# Mutating a minibinder against antibiotic biosynthesis monooxygenase

Target, antibiotic biosynthesis monooxygenase from Alphaproteobacteria: MIVIAGTVRIAPGSLDRFRDEMTAMIEASRAENGCIRYAYAIDTLDAGIMHVAEAWRDMAALKAHFTAPHMADWQKVTTQIGVTERNLVLYKTDEGKAL

Starting binder, 91 residues: QNLKKLLSKDEIDFFYVAVMAAFLEGGLGPEKGGEFIYYAELGDPDKVREAIKEILEDVIKKNKKNISEEEREEMVDIAADLIMEELKKSQ

Predicted structure:
Amino acid sequence: MIVIAGTVRIAPGSLDRFRDEMTAMIEASRAENGCIRYAYAIDTLDAGIMHVAEAWRDMAALKAHFTAPHMADWQKVTTQIGVTERNLVLYKTDEGKAL
Amino acid sequence: QNLKKLLSKDEIDFFYVAVMAAFLEGGLGPEKGGEFIYYAELGDPDKVREAIKEILEDVIKKNKKNISEEEREEMVDIAADLIMEELKKSQ
């Protein structure tokens, strides 16, 4: 299983300005074969920080994600947002244990 | 010769993901992200490769502390070539 977690910096209000585009990206990504989790959330204390939470069955599923048709539309959105300060980590892990 | 071990399939897959995330998820900012898409659409592989190398310099520096400058430069070149091959398959 592949987990991607961390934060990126975005201009405050970007989620609202690009809500339809972000919704489309998230829904399309969650429908991909091998997507276990795909979510963005704004940090409660800093509206310029967006938390990223992704989980993929394996590396092949994650690599296929970057060739999916919806990535072209997403690339245009991220270019306009101007994502900075990327603090993302990729983990190869087991499925974990539910709490 | 030890670079062959340092560039396992898992390592190349990680570098590919790091590069693609930077290009497609805005990790280069508006100006450089736009330049990458522009050069890729024009079919300018040399400009695309140079952009990939800039990302790899940063990623390798963050994740490989105990290699020489020469080993890093060679790793960047080898990884860039392999990523360029992967991108051609996607076109």
């Amino acid at each position: 299983m592949i987990v991607i977690a961390g934060t990126v910096r975005i201009a405050p209000g970007s989620l609202d300005r690009f809500r339809d585009e972000m919704t489309a990206m998230i829904e399309a990504s969650r429908a991909e074969n091998g997507c276990i989790r795909y979510a963005y959330a704004i940090d409660t204390l800093d509206a310029g920080i967006m938390h990223v939470a992704e989980a993929w069955r394996d590396m092949a599923a994650l690599k296929a994600h970057f060739t999916a048709p919806h990535m072209a539309d997403w690339q245009k959105v991220t270019t306009q947002i101007g994502v900075t300060e990327r603090n993302l980590v990729l983990y190869k892990t087991d499925e974990g244990k539910a709490l | 010769q030890n670079l062959k071990k340092l560039l396992s399939k898992d390592e190349i897959d990680f570098f590919y993901v790091a590069v693609m995330a930077a290009f497609l998820e805005g990790g280069l900012g508006p100006e450089k992200g736009g330049e990458f898409i522009y050069y890729a659409e024009l079919g300018d592989p040399d400009k695309v490769r140079e952009a990939i190398k800039e990302i790899l310099e940063d990623v390798i520096k963050k994740n490989k502390k105990n290699i020489s400058e020469e080993e890093r430069e060679e790793m960047v070149d080898i990884a860039a070539d392999l990523i360029m091959e992967e991108l051609k398959k996607s076109q």

Every structure and outcome below was computed, and none was measured.

## Trial 1: Y16R, V17M, L24F, E25D

This variant was predicted to engage the target less strongly than the parent. In the binder's first helix, Arg16 put a positive charge beside target Lys63, while Met17 spread onto Met59 and Lys63 and Phe24 kept leucine's contacts. The shorter loop residue Asp25 lost the salt bridge to target Arg86. Both electrostatic changes may have hurt.

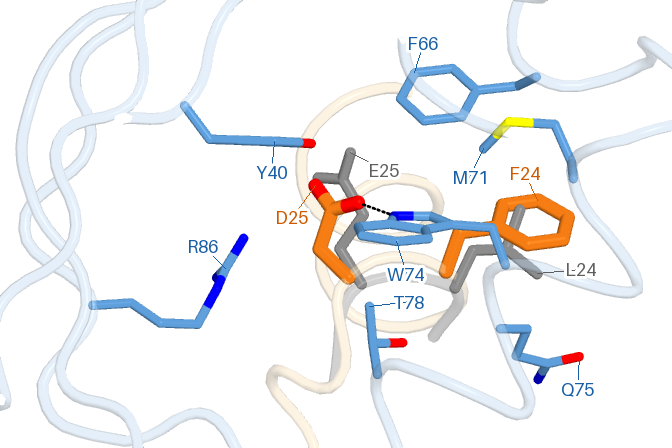
L24F and E25D near target Phe66, Met71 and Arg86, with old side chains gray, new ones orange and target residues blue. Only one of the repeated predictions is pictured each time, with dashes for its possible hydrogen bonds; the description keeps to bonds found in a majority of the models.

## Trial 2: V17L, L24N, G27Y, I37N

According to the prediction, this variant bound worse than the parent. Binder Leu17 additionally reached target Met59 and Leu90, and Asn37 stayed on Gln75, but Tyr27 found no lasting partner. Asn24 lost Gln75 and set a short polar group against Phe66 and Met71, plausibly a poor match.

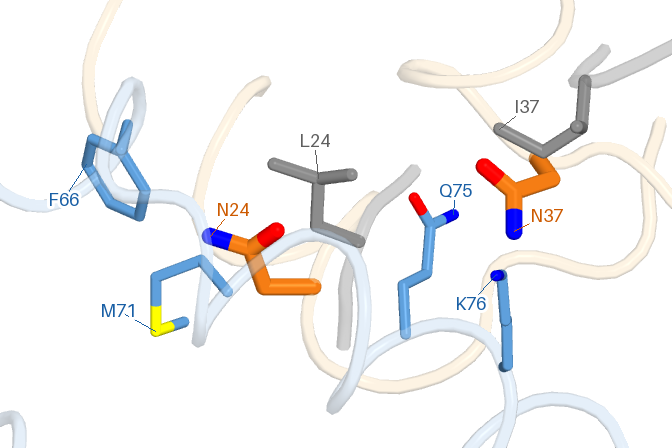
L24N and I37N with target Phe66, Met71 and Gln75.

## Trial 3: Y16F, I37M

The computed result was essentially no change from the parent. Binder Phe16 still lay against target Lys63, and Met37, in the second helix, against Gln75. Tyrosine's hydroxyl appeared dispensable.

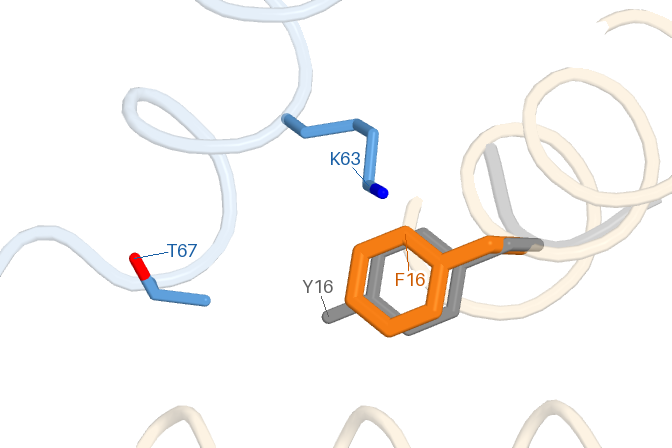
Y16F with target Lys63 and Thr67.

## Trial 4: Y16F, E41K

The variant was predicted to engage the target about as strongly as the parent. Binder Phe16 again rested on target Lys63. Position 41 made no persistent contact with either charge, probably explaining why the reversal was tolerated.

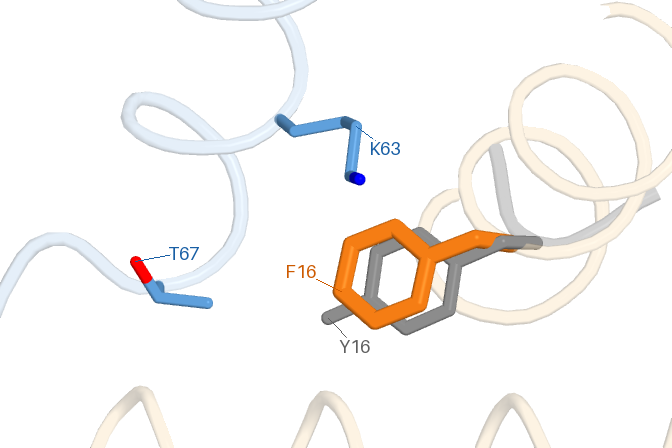
Y16F beside target Lys63 and Thr67.

## Trial 5: D10Y, D13Y, A21Y, A22E

Modelled binding was far worse than the parent's. No reliable pose emerged, so new contacts were unknown. The mutations removed the acids pairing binder position 10 with target Lys92 and position 13 with Lys63. They also added bulk where Ala21 had met Phe66, and charge near Arg86.

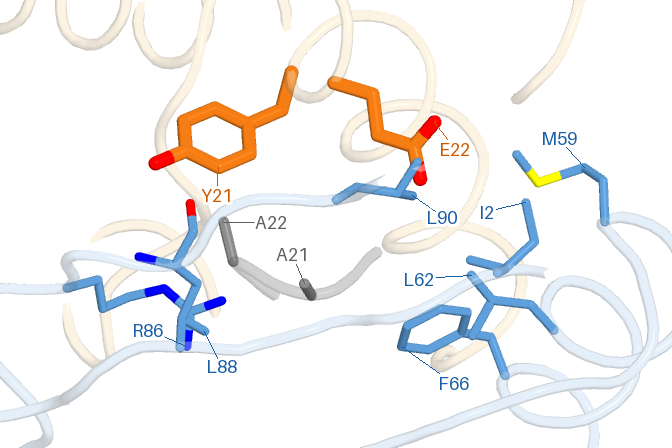
A21Y and A22E laid onto the parent's pose, near target Phe66, Arg86 and Leu88.

## Trial 6: Y16F, A21S, G34N, I37M

The prediction was an improvement, and this variant became the parent. Binder Ser21 kept alanine's contact with target Phe66 and added a hydrogen bond to Arg86, while Asn34 grazed Gln75 and Thr79. Since Y16F and I37M together had been neutral, the gain probably involved A21S, G34N or both.

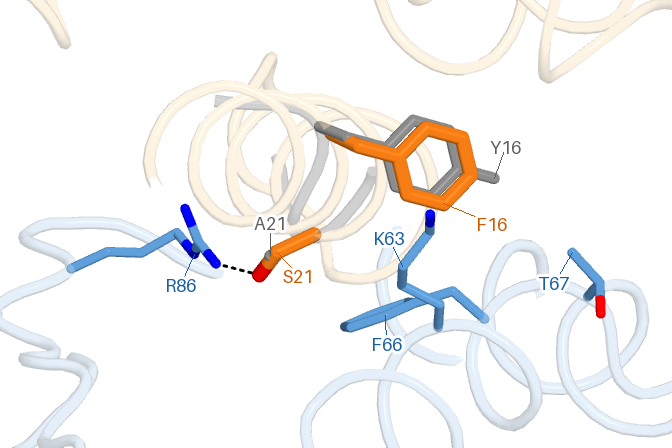
A21S and Y16F with target Lys63, Phe66 and Arg86.

## Trial 7: D10P, D13Q, F14K, E25D

Predicted engagement fell far below the parent's, and the pose was uncertain. The binder gave up the acids facing target Lys92 and Lys63, the ring on Leu90, and some reach at position 25. Proline could also have disturbed the first helix.

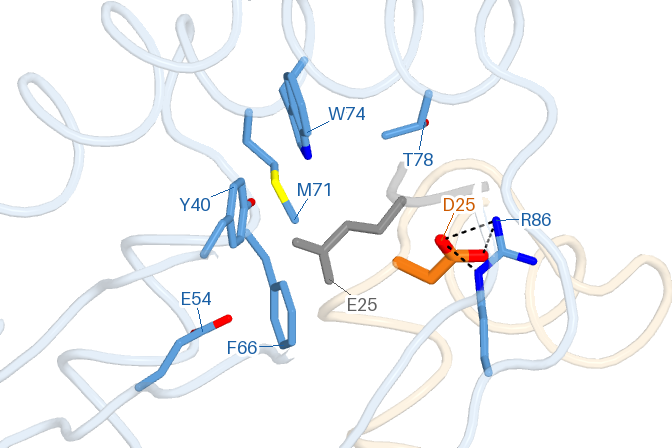
E25D with target Glu54, Phe66 and Arg86.

## Trial 8: V17A, F23R

According to the prediction, this variant bound worse than the parent. Binder Ala17 only brushed target Leu62 and Phe66, which valine had covered. Arg23 gained a hydrogen bond to the Phe66 backbone, which apparently did not offset the lost packing.

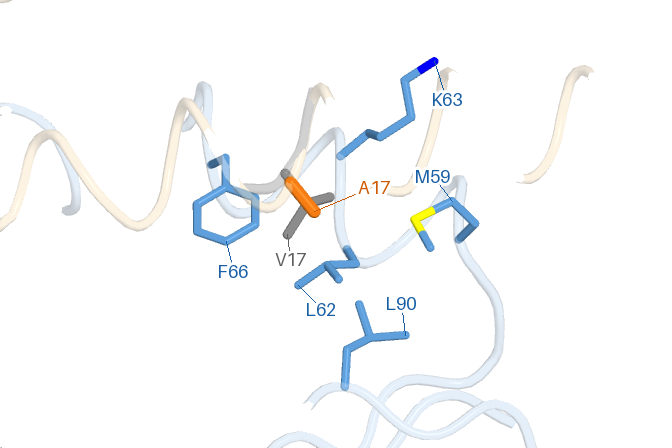
V17A with target Leu62, Phe66 and Leu90.

## Trial 9: D10L, V17L, A22E, G26D

The computed result was a large regression, without a dependable pose. The binder lost its acid for target Lys92, enlarged the side chain facing Leu62 and Phe66, and gained acids at positions 22 and 26. Gly26 had hydrogen-bonded to target Thr78 through the backbone. No single cause could be separated.

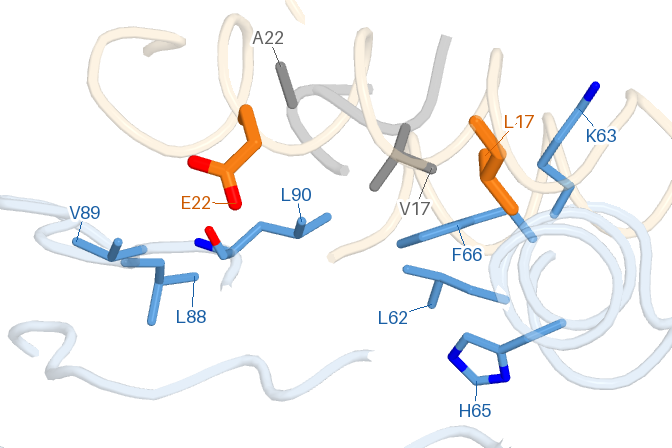
V17L and A22E laid onto the parent's pose, near target Leu62, Phe66 and Leu90.

## Trial 10: V17M, S90A

This variant was predicted to engage the target far less strongly than the parent. Binder Met17 added target Leu90 to valine's contacts, and Ala90 lost a faint touch on Thr67. Binder Glu86 also lost its salt bridge to Lys63. Methionine may have crowded the site, though the contacts hardly explained so large a drop.

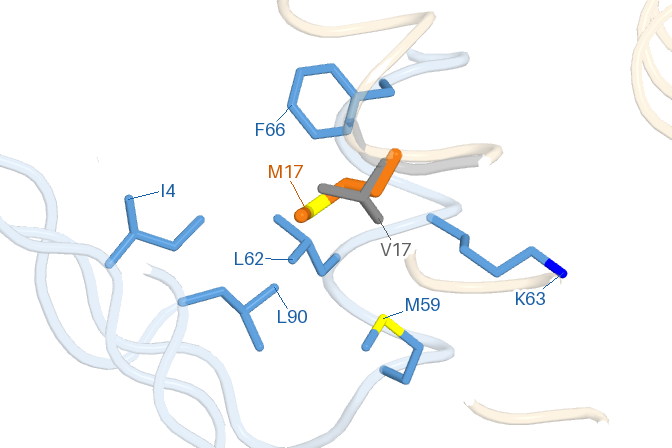
V17M with target Leu62, Phe66 and Leu90.

## Trial 11: G27N, M37L

In the model, this variant bound worse than the parent. Binder Asn27 gained packing and a hydrogen bond with target Arg86, and Leu37 stayed on Gln75. The contacts did not explain the decline; the loop may have needed glycine's flexibility.

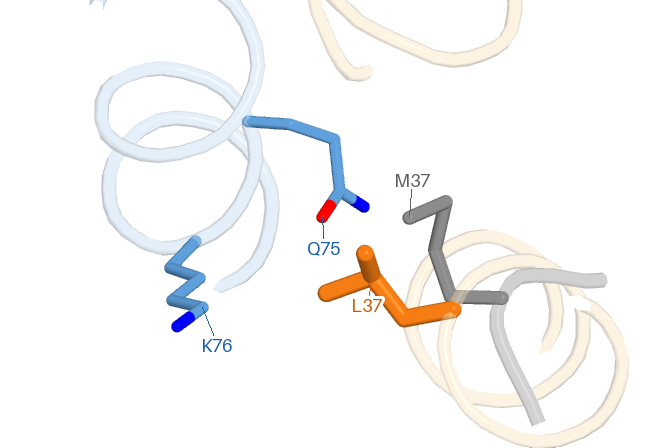
M37L with target Gln75 and Lys76.

## Trial 12: D13E, L24K

The prediction showed about no change, and the parent was retained. Binder Glu13 preserved the salt bridge to target Lys63. Lys24 packed against Phe66, Met71 and Trp74, hydrogen-bonded to Tyr38 and His65, and paired with Glu54. Its long hydrocarbon stem probably stood in for leucine.

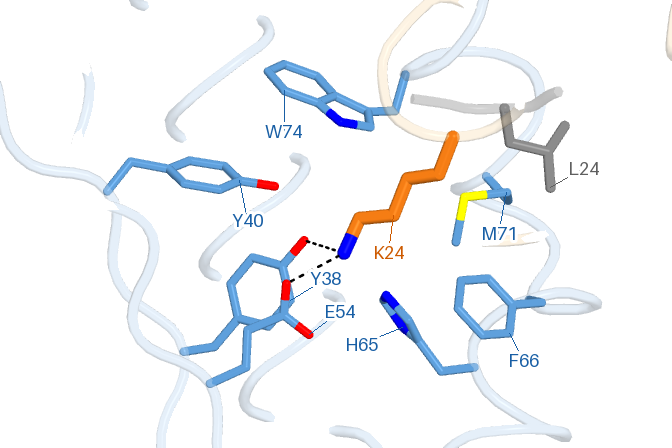
L24K with target Tyr38, Glu54, His65 and Phe66.

## Trial 13: S21D, L24T, G27Q, M37K

Predicted engagement was weaker than the parent's. Binder Asp21 formed a salt bridge with target Arg86, and Gln27 hydrogen-bonded to it. However, the short Thr24 lost Phe66 and Gln75, and Lys37 traded packing on Gln75 for likely repulsion from Lys76.

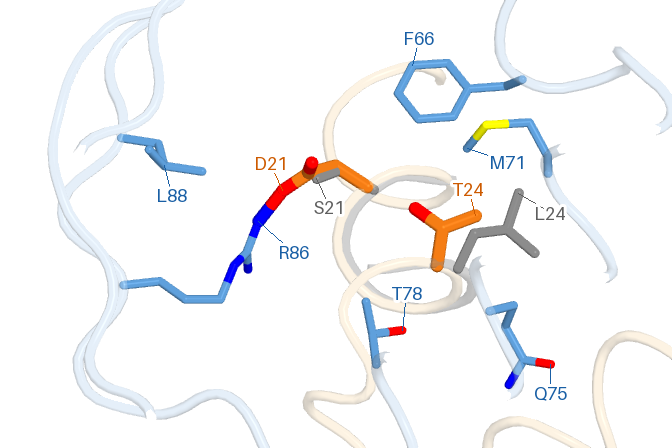
L24T and S21D with target Phe66, Met71 and Arg86.

## Trial 14: G33S, E86Y

According to the prediction, this variant bound better, and it became the parent. Binder Ser33 hydrogen-bonded to target Gln75, which glycine had scarcely reached. In the fourth helix, Tyr86 packed against Lys63 in place of a salt bridge. Binder Phe16 also gained Phe66 and Met37 gained Ala72, though Leu24 lost Phe66.

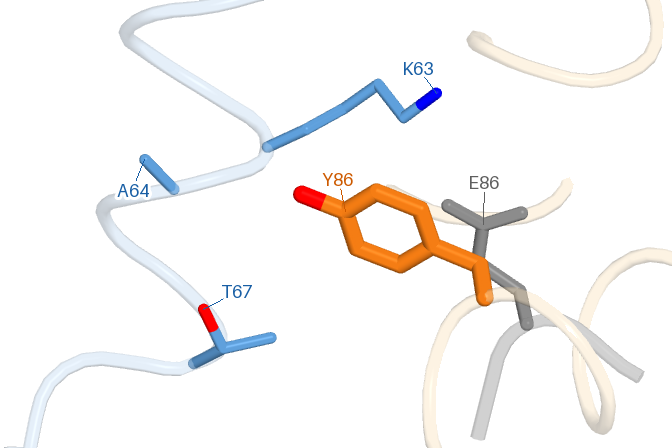
E86Y with target Lys63, Ala64 and Thr67.

## Trial 15: E25K, L87E

The computed result was a regression from the parent. Binder Lys25 turned a like-charge approach to target Glu54 into a salt bridge and hydrogen-bonded to Tyr38 and His65, but left Trp74. Glu87 lost a slight contact with Thr67. Packing on target Phe66, Ala72 and Thr67 lapsed elsewhere, perhaps outweighing the polar gains.

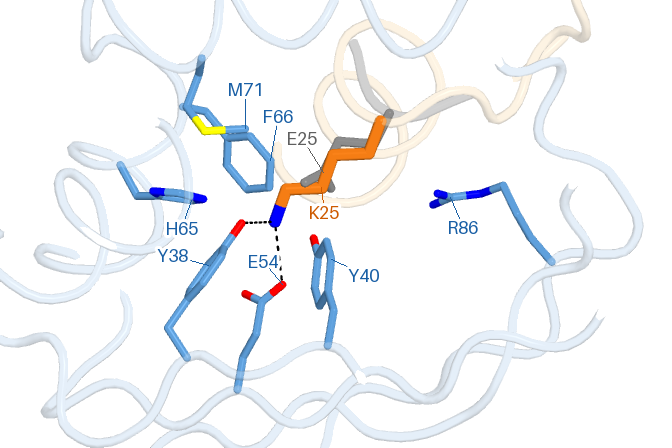
E25K with target Tyr38, Glu54 and His65.

## Trial 16: D10E, F23V

This variant was predicted to engage the target more strongly and became the parent. Binder Glu10 stayed acidic but only skimmed target Lys92, losing the salt bridge. Val23, like phenylalanine, hardly met Gln75. Binder Glu25 gained a backbone hydrogen bond to Arg86 and left Trp74. These shifts did not clearly explain the gain.

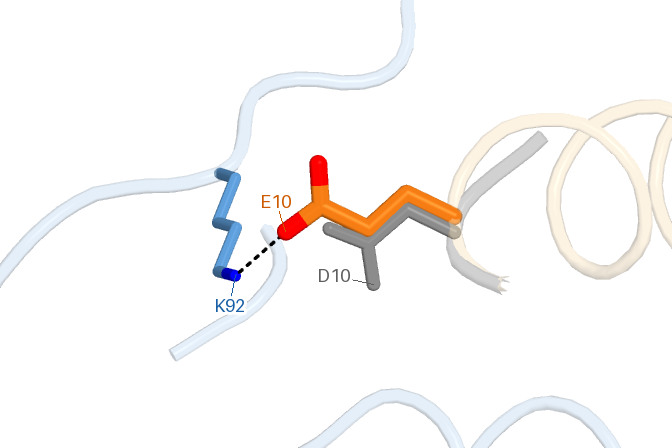
D10E with target Lys92.

## Trial 17: D13Q, P30R, M37Y, Y86E

Modelled binding was far worse than the parent's. Binder Gln13 kept target Met59 but lost Lys63, and Tyr37 lost Ala72. Arg30 exchanged packing on Thr79 for hydrogen bonds to the target backbone. Glu86 paired with Lys63, but apparently could not compensate. As in trials 5 and 7, a large decline accompanied losing the acid at position 13.

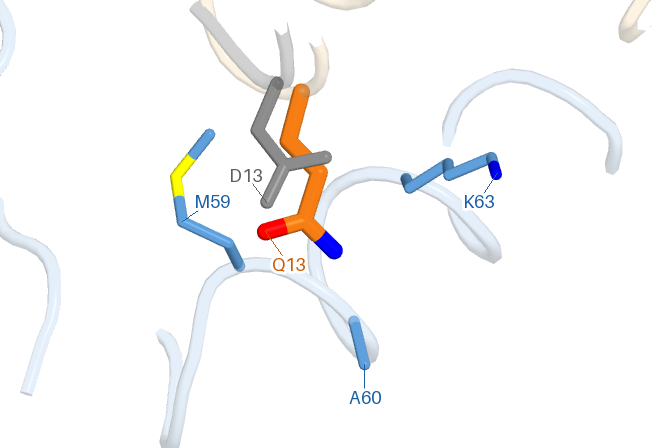
D13Q with target Met59, Ala60 and Lys63.

## Trial 18: Y86E, S90A

The prediction was about no change, so the parent stayed. Binder Glu86 replaced packing on target Lys63 with a salt bridge, and Ala90 still touched Thr67. The tolerance of S90A here suggested that V17M had driven the decline in trial 10.

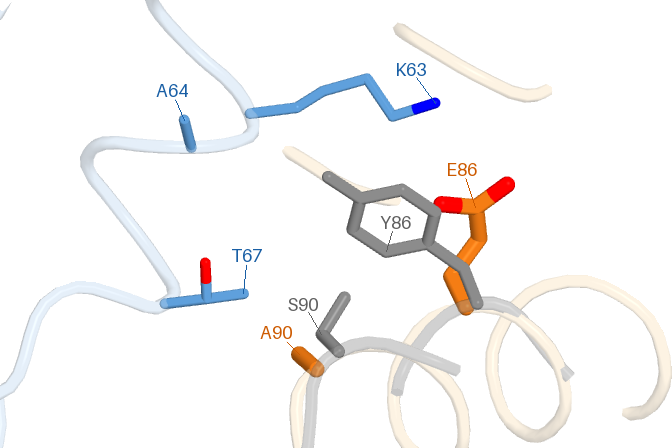
Y86E and S90A with target Lys63, Ala64 and Thr67.

## Trial 19: I12V, Y86E

This variant was predicted to engage the target about as strongly as the parent, which was kept. Binder position 12 made no sustained contact before or after. Glu86 again paired with target Lys63, while Phe16 left Phe66. With Y86E tolerated twice, G33S seemed the likelier source of the gain in trial 14.

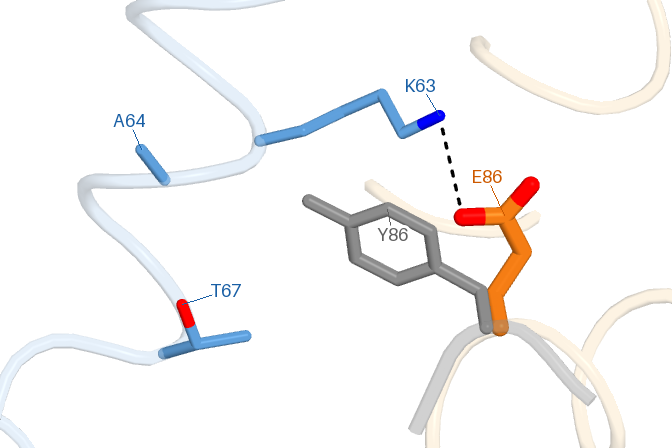
Y86E with target Lys63, Ala64 and Thr67.

## The best design

The design from trial 16 was the best overall, carrying D10E, Y16F, A21S, F23V, G33S, G34N, I37M and E86Y. It was predicted to bind far better than the start, with a confidently modelled interface.

Final binder: QNLKKLLSKEEIDFFFVAVMSAVLEGGLGPEKSNEFMYYAELGDPDKVREAIKEILEDVIKKNKKNISEEEREEMVDIAADLIMEYLKKSQ

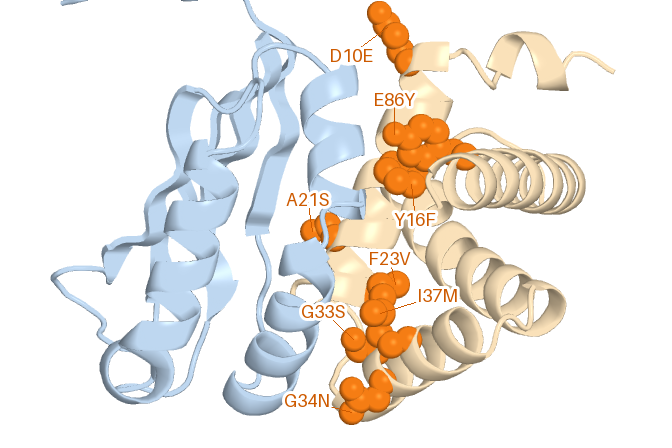
The final complex, with the target pale blue, the binder pale orange and side chains that differ from the start as orange spheres.

## What the predictions favored

The predictions favored covering target Leu62, Phe66 and Met71 with the binder's first helix, through Phe16, Val17, Met20 and Leu24. Every variant replacing Val17, whether with a larger or smaller residue, fared worse. Position 24 seemed to suit leucine or lysine, while phenylalanine, asparagine and threonine appeared only in poorer variants.

Around this core, they favored an acid at binder position 13 for target Lys63, with tyrosine or glutamate at 86. An acid at position 10 also persisted, although its salt bridge was dispensable. Small polar side chains suited the edges: binder Ser21 for target Arg86, and Ser33 and Asn34 for Gln75, with Met37 packing alongside.

The predictions argued against positive charge at binder positions 16 and 37, near target lysines, and against replacing the loop residues Glu25 and Gly27, although these changes always came with other mutations. Extra hydrogen bonds and salt bridges often failed to improve predicted binding, particularly when existing packing was lost.